# Minibinder substitutions against a MarR-family regulator

The target was a MarR-family transcriptional regulator protein from the Terrabacteria group.

Target sequence: MDLFDQQKDIFGKVFLLANKLQIIGDAHLKEHDITIKQWFLITVISHFDDSPMITEVASMMGSSRQNVKQLANKLQDRGFVTIEKDRQDSRILRLKLTTKNEVFWSETAEKDRDFILTLFKGLSIDEITHMYSGINKVLEQIDYIEKN

Starting binder sequence: SEEERERRREHRRLTRAIKRARTRYQGEVSAILDDLAENGAGDPEAEAEAMRRAKRLGRRYKRRAKRLIALLIEVEQ

Predicted complex (target, then binder):
Amino acid sequence: MDLFDQQKDIFGKVFLLANKLQIIGDAHLKEHDITIKQWFLITVISHFDDSPMITEVASMMGSSRQNVKQLANKLQDRGFVTIEKDRQDSRILRLKLTTKNEVFWSETAEKDRDFILTLFKGLSIDEITHMYSGINKVLEQIDYIEKN
Amino acid sequence: SEEERERRREHRRLTRAIKRARTRYQGEVSAILDDLAENGAGDPEAEAEAMRRAKRLGRRYKRRAKRLIALLIEVEQ
């Protein structure tokens, strides 16, 4: 298979991979009544040192502010996240992970580790490293295309 | 009030401690897996030993997180 054929195949397989990951991710999280998209939101919030603004979370997720707010509302209804007005500017909404979320993560840490390990079990370190680098470079190129 | 400020400082300290405990656990598991990949890839006994070590670390993290979460709940009431 030549290089261009590989590029086209990878392009199509990213959509297939995303769909299949959503199915198995939702199944993995079902006993906690959390979807993979809700888990992703929680994960993004956790990368900030303090309560991020919805706009910051949306930017990091590659999603709209409206979509992030909808996910956050569902998670707030179940006690995993709170949506709070900024103390300095009440037009700003901030997202904060709750104690229930910390319980959730501490109880699921081993199963989440095993889930990730299973996904990549057949790959060598070099394959994982090159996949990591390649995905990041494609994302950078997409950012360039969007600006131009 | 001074009491509210002290509660907020304690809440932040506990929240950071929980996050540090989680990050430490993740880093320790990563180190185990890096060692396995370098020195024991494909060896079923080496893989089993790595998994036993990772499980022990997971239990240690869970105990630490439980203690910190209990303290955080006290601060929040």

All structures and outcomes here came from computed predictions of the interface, and no affinity was measured.

## 1. R22Q

Arg22, in the binder's first helix, formed a salt bridge with target Glu102 and rested against Trp105. Glutamine in its place underperformed the baseline, then the starting design, by a wide margin in silico. The variant could not be placed reliably on the target. Glutamine is shorter and neutral, so it probably sacrificed both the charge pairing and the reach to the tryptophan ring.

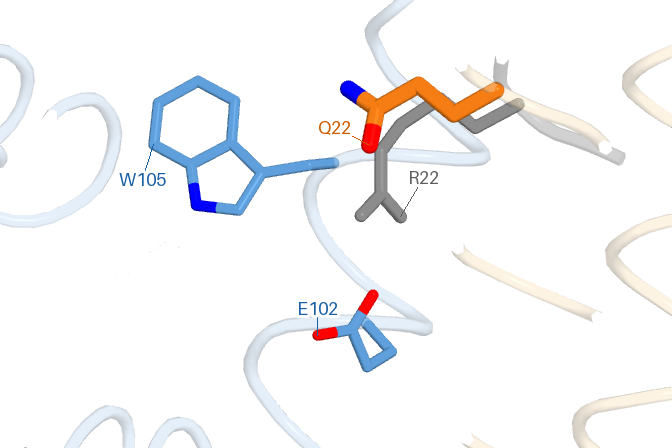
R22Q beside target Glu102 and Trp105, with the old side chain in gray, the new one in orange and target residues in blue. Each close-up shows one of several predicted models, with close polar atoms joined by dashes; the description keeps to bonds found in a majority of the models.

## 2. R22Y/K62N

Tyrosine replaced Arg22 at target Glu102 and Trp105, while asparagine replaced Lys62, a second-helix residue that grazed target Ser106, Glu107 and Glu110. In silico, the pair underperformed heavily, leaving no dependable model of the complex. Both substitutions removed positive charge near target glutamates, and the loss of Arg22 could have been enough by itself.

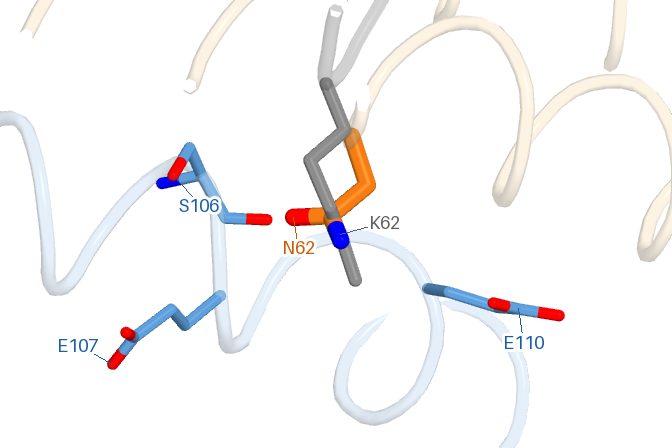
K62N near target Ser106, Glu107 and Glu110.

## 3. M51L/R59K/E76D

These substitutions all lay in the binder's second helix. Met51 leaned on target Leu117, Arg59 brushed Glu110, and Glu76 hydrogen-bonded to Thr99. The variant markedly underperformed in silico, and its position on the target became uncertain. Each swap kept the chemical class but shortened the side chain. Aspartate may have fallen short of Thr99, although its effect could not be separated from the others.

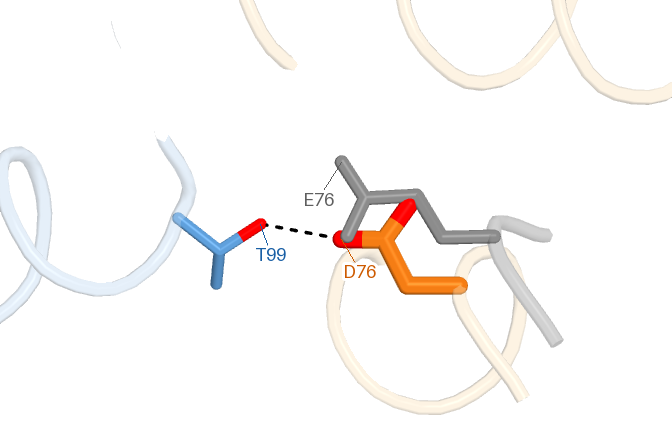
E76D near target Thr99.

## 4. K19R/I69A

Binder Lys19 hydrogen-bonded to the backbone of target Ser46 and Phe48, and Ile69 sat against Glu102 and Val103. Substituting both produced a variant that underperformed badly in silico, with no trustworthy docking arrangement. Alanine would have covered less of Val103, and arginine's broad tip may have fitted the backbone carbonyls less well than lysine's compact amine. Either could have been responsible.

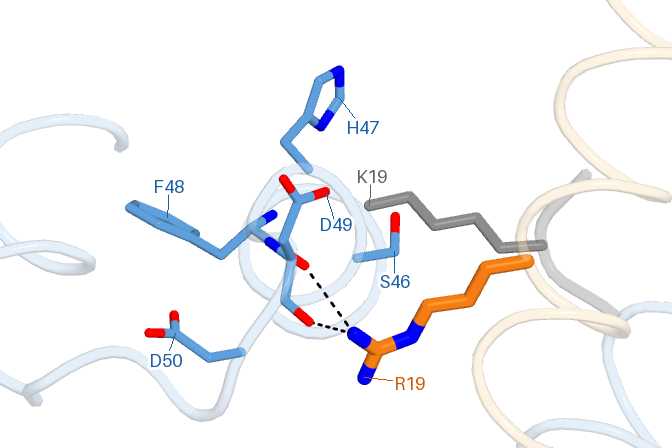
K19R near target Ser46, His47, Phe48, Asp49 and Asp50.

## 5. R22W/A65Q/I69H

This variant altered binder Arg22 at target Glu102 and Trp105, Ala65 at the edge of Ser106, and Ile69 at Glu102 and Val103. It greatly underperformed the baseline in silico, and the prediction did not settle on a binding mode. Tryptophan could not supply the salt bridge, glutamine added bulk, and histidine put a polar ring where an aliphatic chain had been. Any of these might have disrupted the fit.

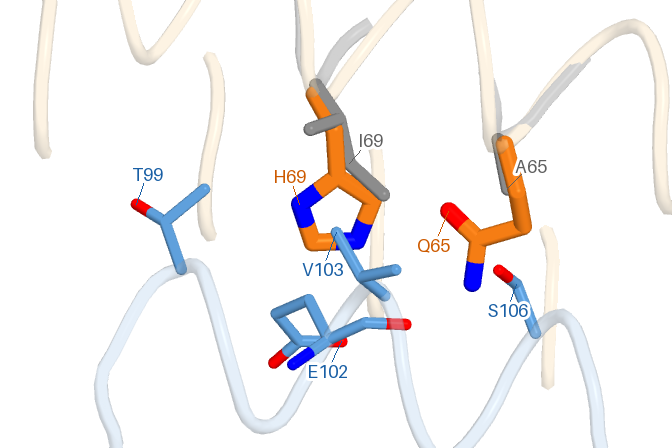
I69H and A65Q, laid onto the earlier design's pose, with target Thr99, Glu102, Val103 and Ser106.

## 6. R22K/K55R

Lysine replaced binder Arg22 at target Glu102 and Trp105, and arginine replaced Lys55, which lightly contacted Glu110 and Arg113. The charges were unchanged, yet the variant underperformed sharply in silico and lacked a credible bound structure. Arginine's flat guanidinium group can pair with a carboxylate while lying against an aromatic ring, which lysine may have failed to reproduce at position 22. K55R could also have contributed.

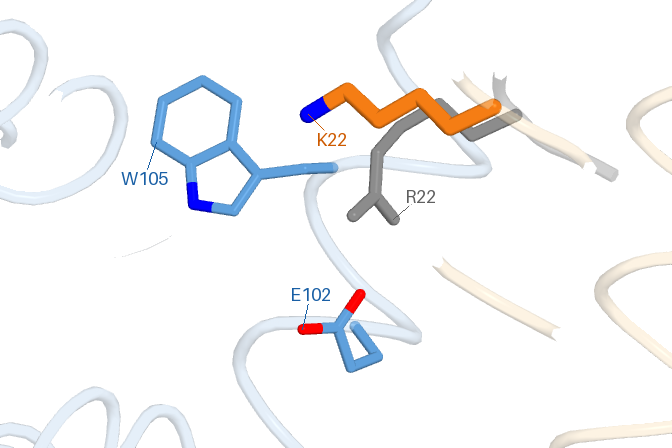
R22K beside target Glu102 and Trp105.

## 7. Q26W

Gln26, in the binder's first helix, had no consistent contact with the target. With tryptophan there, the variant outperformed the starting design in silico and became the baseline.

The new ring lay against target Ala109 and Arg113, and binder Ala54 also gained packing against Arg113. Tryptophan probably filled space that glutamine had left unused, offering a broad face to the alanine methyl group and the long arginine side chain. As a lone substitution, it could be credited with the gain.

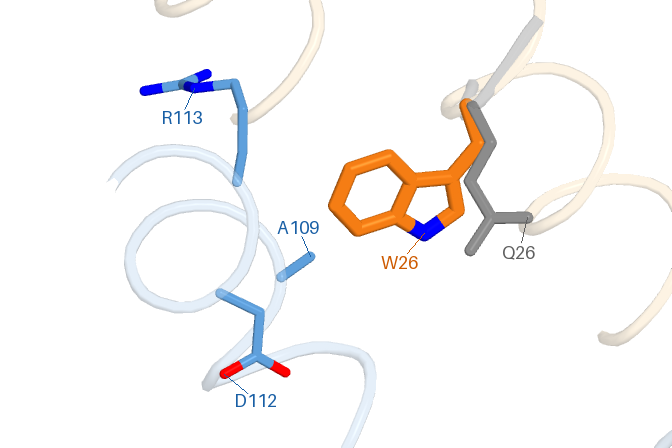
Q26W with target Ala109, Asp112 and Arg113.

## 8. R12S/Y61R

Binder Arg12 made no persistent target contact, whereas Tyr61 covered Ser106 and Ala109. Changing them to serine and arginine gave a variant that underperformed the Trp26 baseline severely in silico. No reliable complex emerged. Y61R was the likelier cause, since it exchanged a ring lying over small target side chains for a flexible, charged group, but serine could also have weakened the first helix.

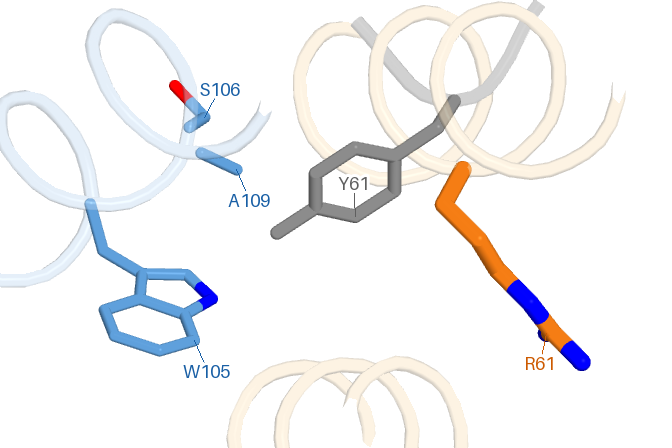
Y61R near target Trp105, Ser106 and Ala109.

## 9. A65P

Ala65, within the binder's second helix, only skimmed target Ser106. The proline variant underperformed by a large margin in silico and had no well-defined placement. Proline lacks the amide hydrogen needed for helical hydrogen bonding, so it likely distorted the stretch carrying binder Tyr61 and Ile69. Even a residue with little direct contact could matter by holding its neighbors in position.

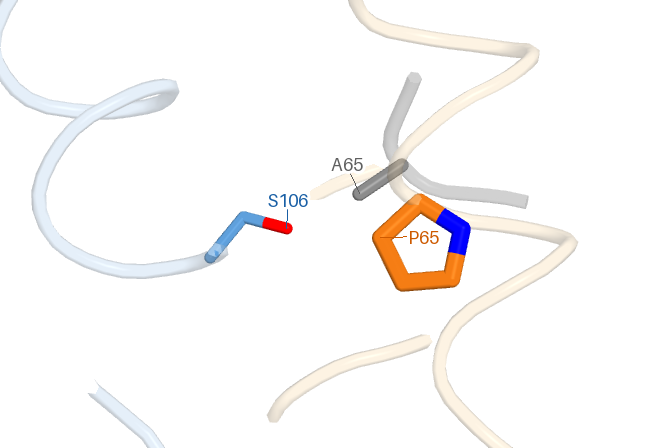
A65P near target Ser106.

## 10. I18A/A54M

Ile18, in the binder's first helix, touched target Glu102. Ala54, in the second, lay against Arg113 and hydrogen-bonded to it through the backbone. This variant strongly outperformed the baseline in silico, and both substitutions were carried forward.

Ala18 still touched Glu102. Met54 rested along Arg113 without the backbone hydrogen bond, and binder Met51 lost its contact with target Leu117. Methionine's flexible, nonpolar chain may have covered the arginine more fully, while alanine may have eased crowding near Glu102. Neither was tested alone, so the credit belonged to the pair.

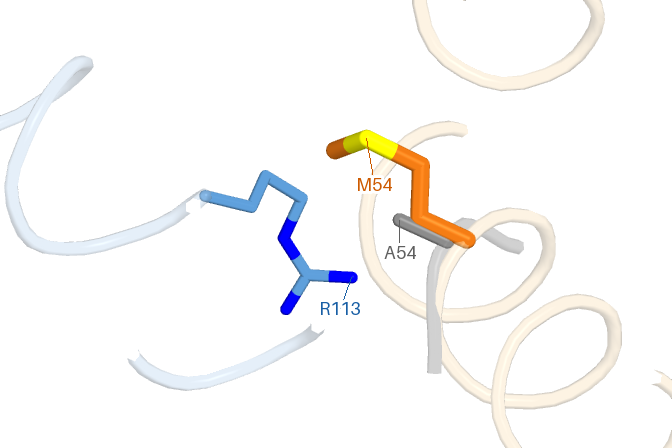
A54M beside target Arg113.

## 11. G58T

Gly58, in the binder's second helix, made only glancing contact with target Glu110. Threonine performed about level with the baseline in silico and was not retained. It grazed Glu110 and Arg113, while binder Tyr25 lost its hydrogen bond to Arg113. The added side chain apparently found too little packing to give a net benefit.

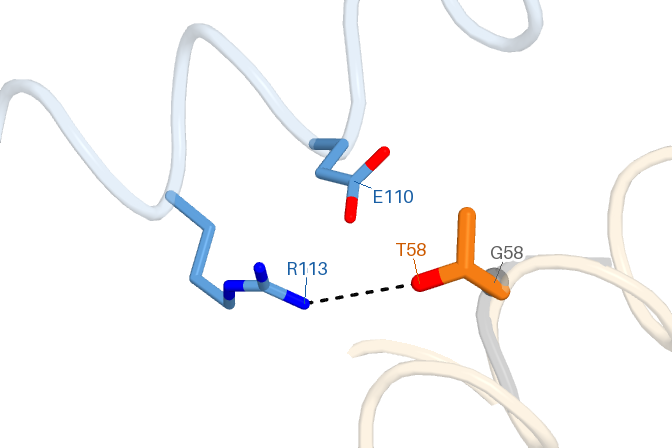
G58T near target Glu110 and Arg113.

## 12. A37P/M54E

Binder Ala37, toward the end of the first helix, contacted target Ile125, and Met54 lay along Arg113. In silico, the proline and glutamate variant substantially underperformed the baseline.

Both contacts survived, and Glu54 even formed a salt bridge with Arg113, though binder Tyr25 lost its hydrogen bond to that residue. Proline may have strained the helix, or burying glutamate may have cost more than the ion pair returned. A new salt bridge was no guarantee of a better prediction.

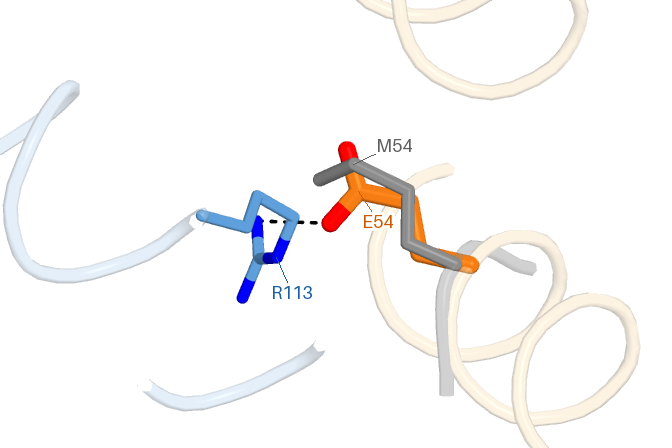
M54E beside target Arg113.

## 13. K55Y/Y61T/I69M

Along the binder's second helix, Lys55 brushed target Glu110 and Arg113, Tyr61 covered Ser106 and Ala109, and Ile69 met Glu102 and Val103. Replacing them together led to pronounced underperformance in silico, with the binder's location unresolved. Threonine could hardly have matched the tyrosine ring's coverage, consistent with the earlier variant containing Y61R. The new Tyr55 and the unbranched Met69 remained possible contributors.

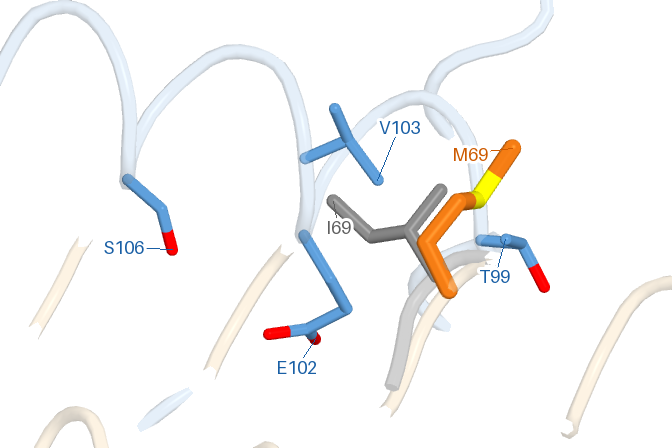
I69M near target Thr99, Glu102, Val103 and Ser106.

## 14. R22K/A37Q/L72K

Binder Arg22 engaged target Glu102 and Trp105, Ala37 touched Ile125, and Leu72 rested on Thr99. The variant underperformed drastically in silico and yielded no convincing complex. Lysine again stood in for Arg22, while the other substitutions brought polar groups to nonpolar contacts. The result fitted a need for arginine at position 22 without isolating it.

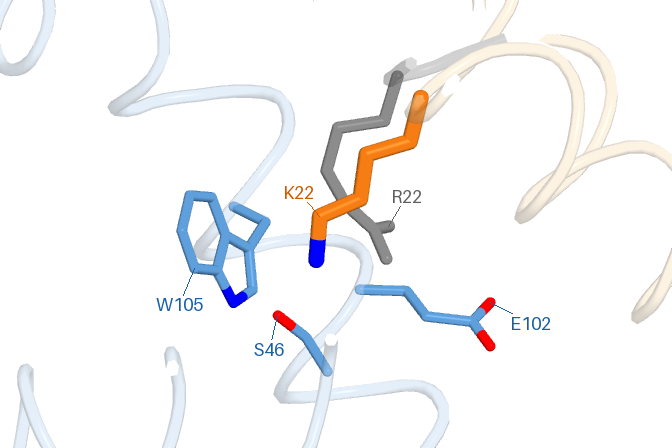
R22K near target Ser46, Glu102 and Trp105.

## 15. A18E/W26Y

Binder Ala18 sat next to target Glu102, and Trp26 spread over Ala109, Asp112 and Arg113. With glutamate and tyrosine in these positions, the design greatly underperformed in silico and could not be docked with confidence. Glu18 would have placed negative charge beside Glu102, and tyrosine offered a smaller ring than tryptophan. Repulsion, reduced coverage or both could have explained the decline.

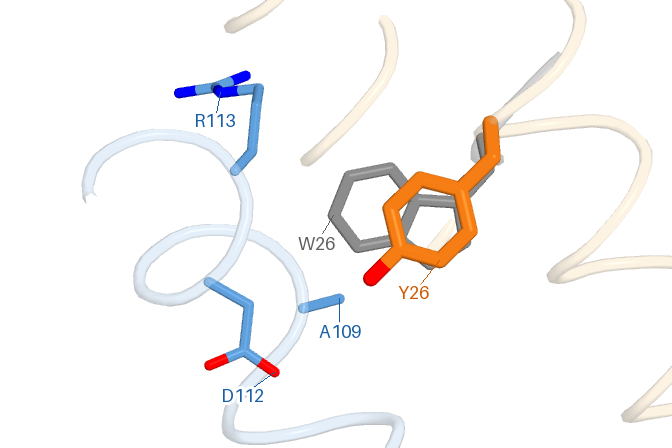
W26Y with target Ala109, Asp112 and Arg113.

## 16. R8Q/D34M/G58A

Binder Arg8 lay close to the like-charged target Arg87, Asp34 had no regular target contact, and Gly58 just reached Glu110. Together, the substitutions outperformed the baseline in silico, and all were kept.

Neither Gln8 nor Met34 contacted the target consistently, but Ala58 now nestled against Glu110. Binder Tyr25 lost its hydrogen bond to Arg113, which was evidently dispensable. Glutamine plausibly relieved charge repulsion, and alanine may have added packing while favoring the helix more than either glycine or threonine. The contacts suggested no role for Met34, and the individual contributions remained unknown.

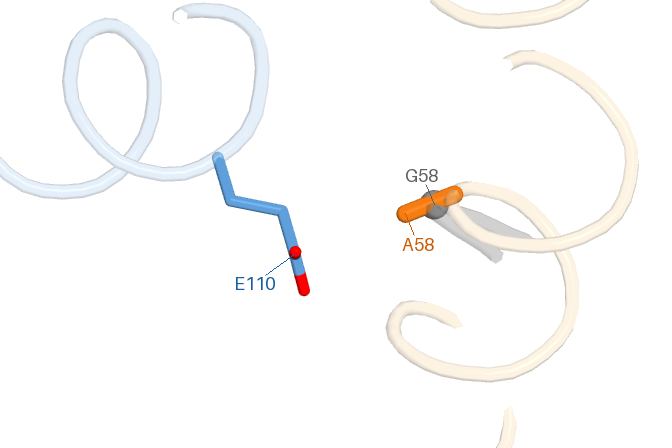
G58A beside target Glu110.

## 17. A18L/E28Q

Binder Ala18 touched target Glu102, while Glu28 had no lasting contact. This variant underperformed the updated baseline by a wide margin in silico and was dropped.

Leu18 still met Glu102, Gln28 stayed off the interface, and binder Ile73 regained contact with target Thr99, so the contacts did not explain the decline. A preference for a small residue at position 18 would have fitted the isoleucine, alanine, glutamate and leucine results, but every change there came with another substitution.

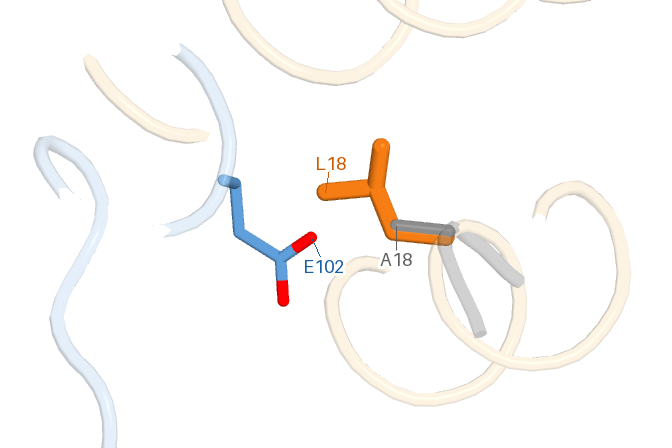
A18L beside target Glu102.

## What the predictions favored for this target

The best design came from variant 16 and carried R8Q/I18A/Q26W/D34M/A54M/G58A. It far outperformed the starting design in silico, with a confidently predicted interface.

Final binder sequence: SEEERERQREHRRLTRAAKRARTRYWGEVSAILMDLAENGAGDPEAEAEAMRRMKRLARRYKRRAKRLIALLIEVEQ

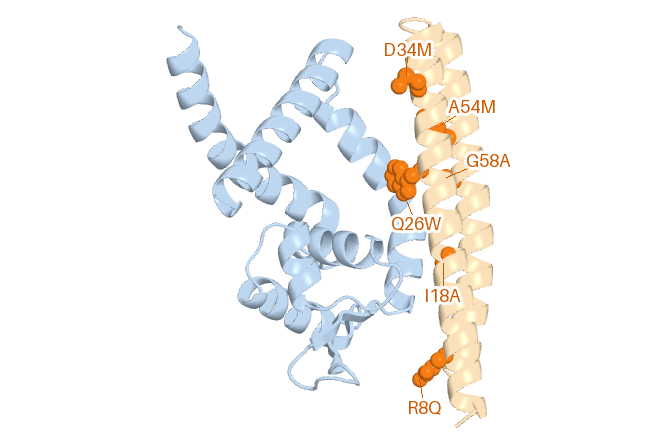
The final complex, with the target in pale blue, the binder in pale orange and the side chains that differ from the start as orange spheres.

The predictions favored arginine at binder position 22, paired with target Glu102 and resting on Trp105. Every variant that replaced it lost its reliable placement. They also favored broad coverage around target Ala109 and Arg113, supplied by binder Tyr25, Trp26, Val29, Met54 and Tyr61, with Trp26 the only gain demonstrated alone. Small alanines at positions 18 and 58 appeared to suit the approaches to target Glu102 and Glu110.

Nonpolar contacts extended the modelled interface at both ends. Binder Leu33 and Ala37 met target Leu117 and Ile125, Ile69 met Thr99, Glu102 and Val103, and Leu72 met Thr99. Among the polar contacts, binder Lys19 reached the backbone of target Ser46 and formed a salt bridge with Asp49, Lys62 paired with Glu110, and Glu76 hydrogen-bonded to Thr99.

The predictions argued most directly against removing Arg22 or placing proline at position 65. Combined substitutions also suggested avoiding bulk or negative charge at position 18, positive charge near target Arg87, smaller or nonaromatic replacements for Trp26 and Tyr61, and polar groups in place of the nonpolar contacts.